The target surface covered here lies on YhbY, a ribosome assembly RNA-binding protein from an Eisenbacteria bacterium. It combines one face of a helix with a loop near the C-terminus, where greasy side chains sit among charged ones. The binder is a nanobody, numbered sequentially along its chain rather than by an antibody scheme. All structures and changes in binding described here come from computation, not experiment.

Target: MTDSASAAPNRFGLTGKDKRHLRSLGNQMRPAVMIGQEGLTDAVFRAIDQAHRGNELIKLKILEPGDVDRKAIARELDDRSDSQVVGMVGGTILLYRRKKEPKILLPSKDVE

Starting nanobody: EVQLVESGGGLVQAGGSLRLSCVASGIMDDVNQYAWYRQPPGNERDWVATIGKDGSRYADSVKGRFTVSRDNAKNTLYLQMNSLEPEDTATYYCWDLVNQIWGQGTLVTVSS

Structure prediction before any mutation:
């Protein structure tokens, strides 16, 4: 019996507090990328890369969430992108991609 | 709809100071983070500083000279710029992270 449902890689060293902060920021953000019934196509990955040019934190929306396996999508995003999934709520997924000069304040690094 | 309007730019001698303002048309949320960017003539926008509820972060080029602050009662973000240098010449923009909205910019020119 294996218990390695692979934990998403912690590619950016985020603490639990960091992830809660990012989810709090993302709560009211508009989706930047839509995922259709075809799932994670090459076009979706290109849209993700484009959205990240402007923002370290972006939100994806699954248009028909009942038709797709959201956990499988999140795992594939963690496995195959330079981003890290930091939250999932309903039909939305929150992606973080740290930039060389990060602009988002994180509790682990930026508490005054 | 949130809109951001920067003001306070102008011409200043090297070594001088300016204070920029960014007024938001909506209520500034404590959870949100706000940033200043600048675009030197003929160059890309560069991150300057970010402020959140509990802290701020600055680009290395402005640390110790610039201070970001906010007044939630006035829905206003400030950038105090001291010890200005000619390389600080740029159009300065404010940025609302959650709403992903830029202001129109205010020009700062620092003369030798």

At the outset, the nanobody's V31, L97 and V98 rest on the helix, its W47, T50 and R57 meet the loop, and its Q33 bridges the two. Every mutation is in the nanobody, and each variant is built on and compared with the running best.

What does D54N/Q100Y do? D54, in CDR2, makes a backbone-to-backbone hydrogen bond with the target's E112, while Q100, in CDR3, grazes the target's M29, N55 and L57.

Result: Predicted binding is weaker, and the model finds no reliable placement for the nanobody. The effects of the two mutations cannot be separated.

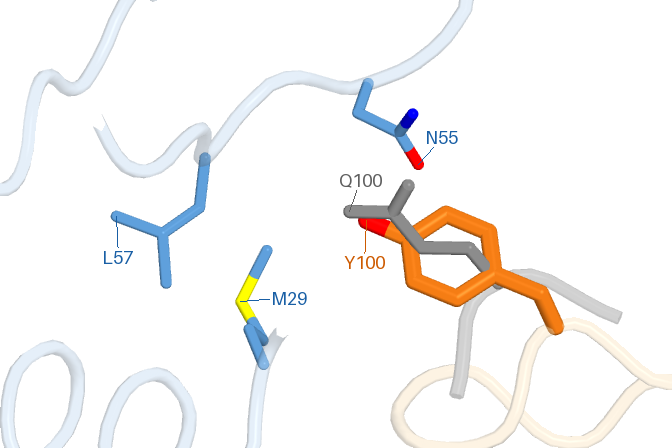
Q100Y beside the target's M29, N55 and L57, with the old side chain gray, the new one orange and target residues blue. In every panel, a dashed line is a polar contact in that particular model; the description keeps to bonds found in a majority of the models.

How about Q100L alone? It swaps a polar amide for a hydrophobic group at that same light contact.

Result: The variant underperforms in silico, with no dependable docking. This edge may prefer a polar residue, though such faint contacts explain little.

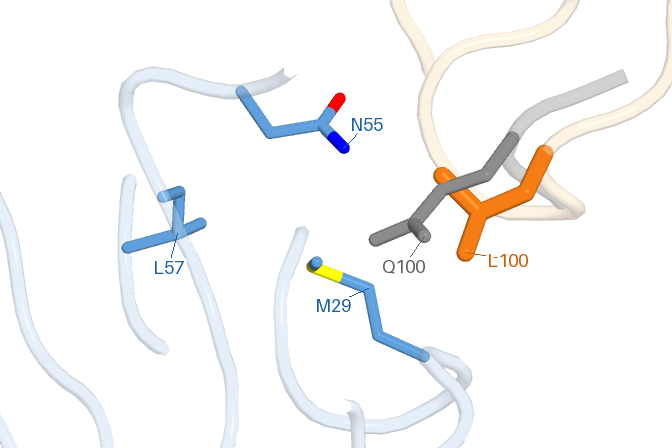
Q100L with the target's M29, N55 and L57.

What happens with D54R/L97W? The first mutation reverses the charge near the target's E112. The second enlarges a CDR3 residue that lies against the target's L25 and I104.

Result: Predicted binding is much stronger, and this becomes the running best. W97 keeps the leucine's partners and adds the target's K103, while R54 retains the backbone bond. The nanobody's Q100 settles against the target's Q28 and M29, although its V31 and V98 lose some helix packing. The broad ring plausibly fills the space between helix and loop, and arginine may suit the loop's acidic end, but either could account for the gain.

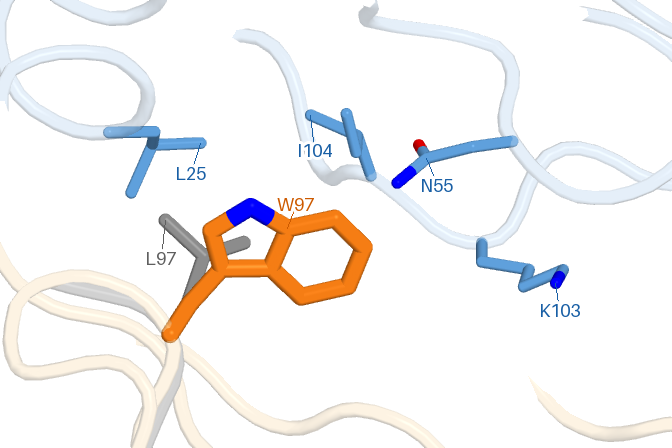
L97W among the target's L25, N55, K103 and I104, with the old binder laid onto the new pose.

What comes of R54H/W97A? R54 bonds to the backbone of the target's E112, and W97 covers the target's L25, K103 and I104.

Result: The calculation strongly disfavors it. H54 shifts to the target's P107 and V111, and A97 has no lasting contact. Lost hydrophobic packing is a likely cause, though histidine may contribute.

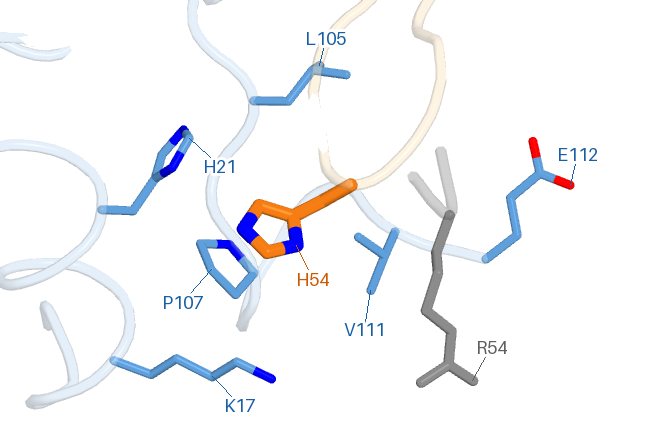
R54H near the target's L105, P107, V111 and E112.

And Q33L/R54H? The same histidine now accompanies a change in CDR1, where Q33 hydrogen-bonds to the target's H21 and L105 backbone and leans on its L25 and L105.

Result: By the model, this variant is far less likely to bind, and its position is uncertain. Leucine cannot make glutamine's side-chain hydrogen bonds, but R54H also shares any blame.

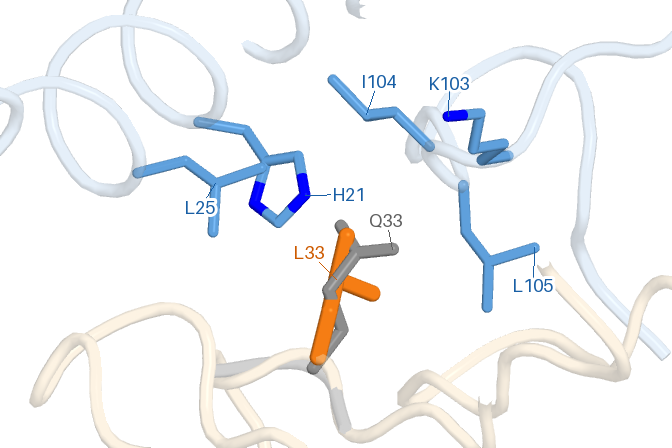
Q33L near the target's H21, L25 and L105, with the variant laid onto the earlier pose.

What does N32I bring? N32, in CDR1, has no persistent contact with the target.

Result: Predicted binding is much weaker, and no convincing complex forms. Contacts don't explain this; the asparagine might help shape CDR1.

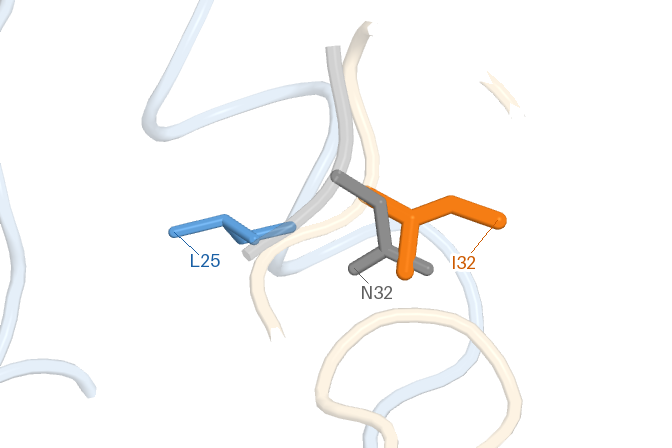
N32I and the target's L25.

How does Q33Y/G55Y fare? Rings replace Q33, with its bonds to helix and loop, and G55, which skims the target's L105, D110 and E112 from CDR2.

Result: It underperforms badly in silico, without a trustworthy pose. Tyrosine may be too bulky at 33 or poorly shaped for 55.

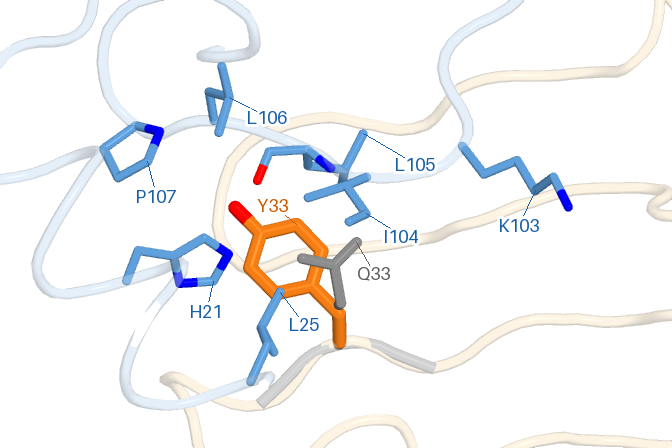
Q33Y near the target's H21, L25 and L105, overlaid on the earlier pose.

What about G52E/W97L? G52, in CDR2, just brushes the target's L105. Position 97 returns to leucine where it meets the target's L25, K103 and I104.

Result: This pair is heavily disfavored by the calculation, which cannot settle on a binding mode. Glutamate may crowd the target's L105, and leucine offers less packing surface than tryptophan.

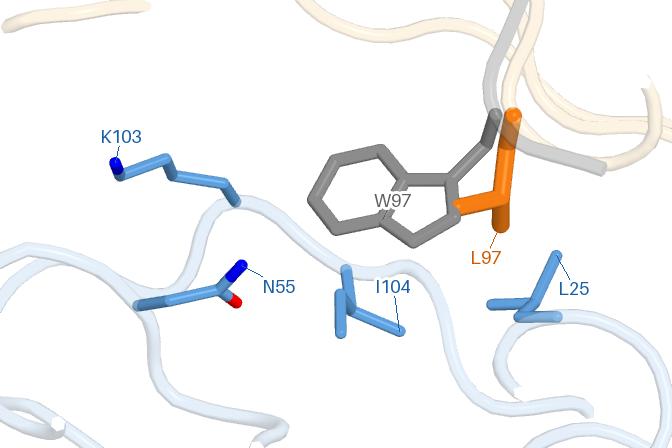
W97L with the target's L25, K103 and I104, overlaid on the earlier pose.

What follows from G55H/N99I? G55 lightly touches the target's L105, D110 and E112, and N99, in CDR3, hydrogen-bonds to the target's Q28.

Result: Binding is far less likely by the model, and the docking is unresolved. Isoleucine cannot keep that side-chain bond, though the histidine could be at fault too.

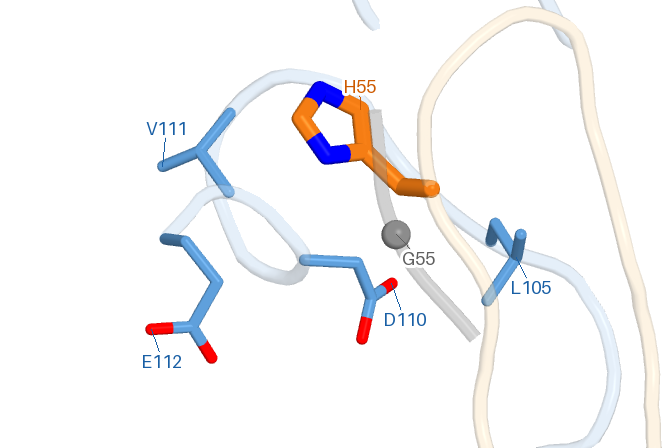
G55H beside the target's L105, D110, V111 and E112.

What is the effect of T50I/S56F? Both remove CDR2 hydroxyls. T50 hydrogen-bonds to the backbone of the target's K103 and packs against its L105, while S56 hydrogen-bonds to the target's E112.

Result: The variant outperforms the running best in silico and takes its place. I50 nestles against the target's K103 and L105, and F56 lies on its E112. The nanobody's Q33 gives up the target's H21 and some packing but takes over bonding to the K103 backbone, and the nanobody's V31 regains the helix. Together, the mutations seem to trade polar contacts profitably for nonpolar ones.

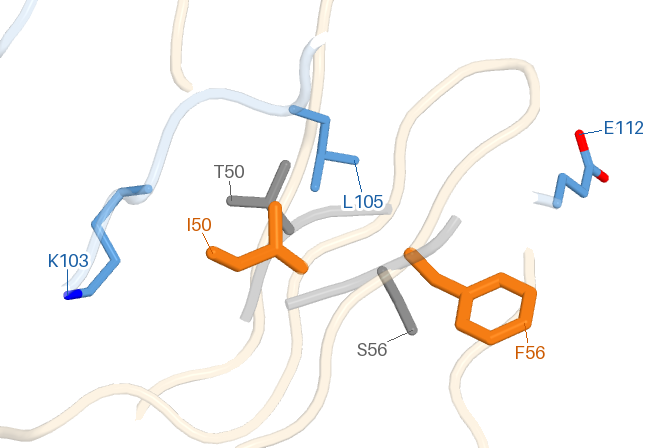
T50I/S56F with the target's K103, L105 and E112.

How does Q33N compare? It keeps the amide but shortens it by a carbon. Q33 now bonds to the backbone of the target's K103 and L105 and rests on its I104.

Result: Predicted binding weakens sharply, leaving no credible pose. Asparagine probably falls short of the backbone. Together with the leucine and tyrosine variants, this suggests that both reach and amide chemistry matter.

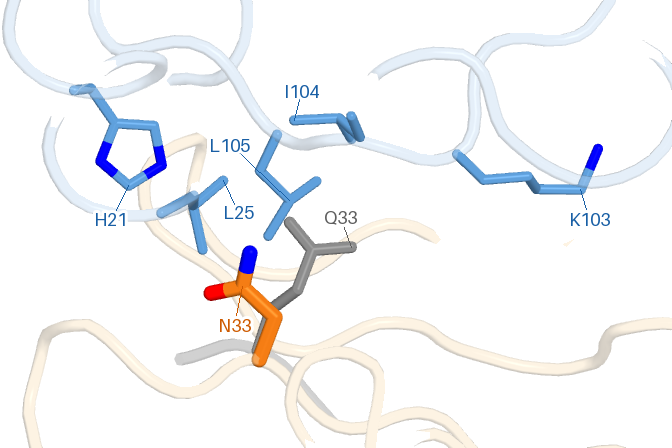
Q33N near the target's K103, I104 and L105, overlaid on the earlier pose.

What happens under I51V/G52L? Both of these CDR2 residues make only glancing contact with the target's L105.

Result: The calculation strongly disfavors the pair and cannot place it reliably. Leucine may not fit where glycine sat, although trimming I51 could also disturb CDR2.

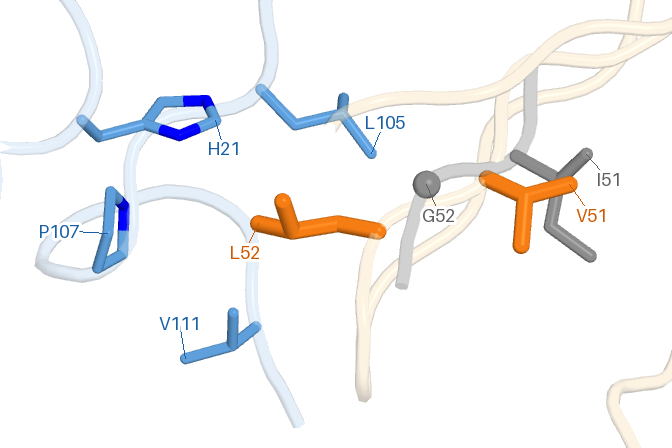
I51V/G52L near the target's H21, L105, P107 and V111.

And V31L/R54K? V31 sits on the target's S24 and L25, and R54 holds the backbone bond to its E112.

Result: It underperforms in silico. K54 preserves the bond, but L31 loses the target's L25, and the nanobody's R57 ends up near the like-charged R98 of the target. Valine may fit the helix better, though lysine's role is not isolated.

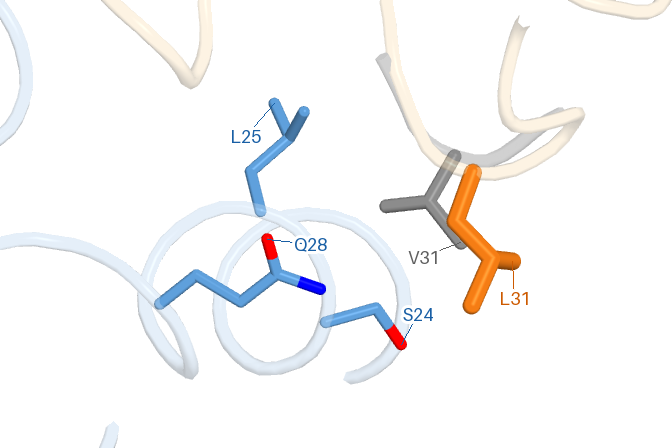
V31L with the target's S24, L25 and Q28.

What does G55R do? It puts a long, positive side chain where glycine skims the target's L105, D110 and E112.

Result: Predicted binding is stronger, making this the running best. R55 stretches along the target's P107, D110, V111 and E112, hydrogen-bonding to the D110 backbone and forming a salt bridge with E112. The nanobody's R57 also gains a bond to the target's I104 backbone. Flexibility and positive charge likely suit this acidic stretch in a way the earlier tyrosine and histidine may not.

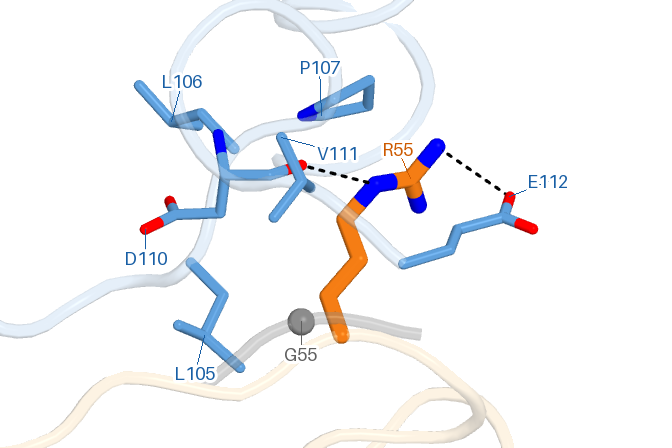
G55R alongside the target's P107, D110, V111 and E112.

How about W97M/V98N? By now W97 spans the target's L25, M29, L57 and I104, and V98 leans on the target's Q28.

Result: By the model, it is much less likely to bind, with no well-defined complex. Methionine probably cannot cover the patch as the ring does, and asparagine may cost packing as well.

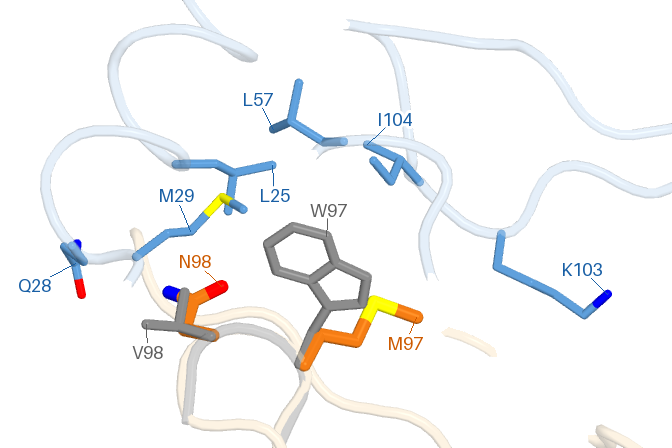
W97M/V98N near the target's L25, Q28, M29, L57 and I104, overlaid on the earlier pose.

What comes of G52S? It adds a small polar side chain where glycine grazes the target's L105.

Result: Predicted binding is weaker. S52 does press on the target's L105, but the nanobody's F56 loses the target's E112 and its R57 loses the I104 backbone bond. Even a small side chain seems to displace CDR2, consistent with the glutamate and leucine variants.

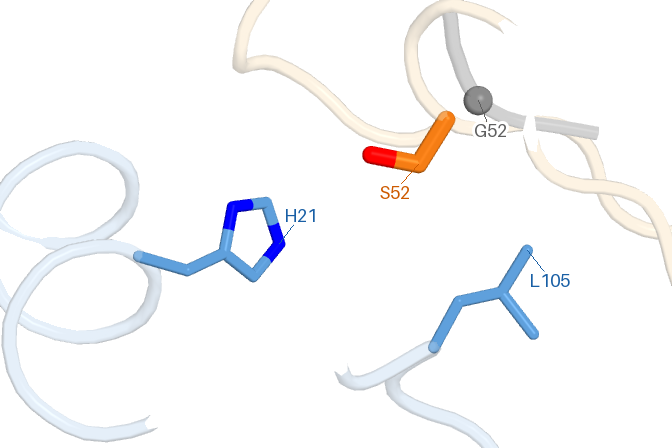
G52S with the target's H21 and L105.

The best design overall carries T50I/D54R/G55R/S56F/L97W. Its predicted binding is much stronger than that of the starting nanobody, and its interface is modelled with confidence.

Final nanobody: EVQLVESGGGLVQAGGSLRLSCVASGIMDDVNQYAWYRQPPGNERDWVAIIGKRRFRYADSVKGRFTVSRDNAKNTLYLQMNSLEPEDTATYYCWDWVNQIWGQGTLVTVSS

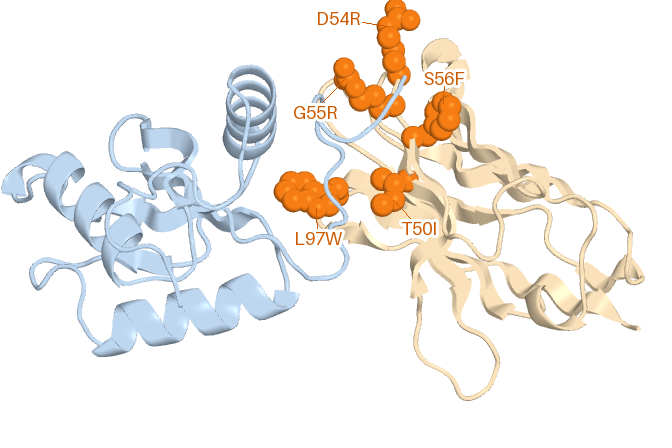
The final complex, with the target pale blue, the nanobody pale orange and side chains that differ from the start as orange spheres.

So what does this target want? The predictions favor a large aromatic at nanobody position 97, over the target's L25, M29, L57 and I104, and glutamine at 33 to reach the backbone of the target's K103 and L105. They favor nonpolar packing along the loop from the nanobody's W47, I50 and F56, and arginines at 54, 55 and 57 around the target's acidic D110 and E112. The cases for 50, 54, 56 and 97 rest on paired mutations, while R55 earns its place alone. The calculations argue against shrinking W97, replacing Q33, adding a side chain at 52, or making N32 or Q100 hydrophobic.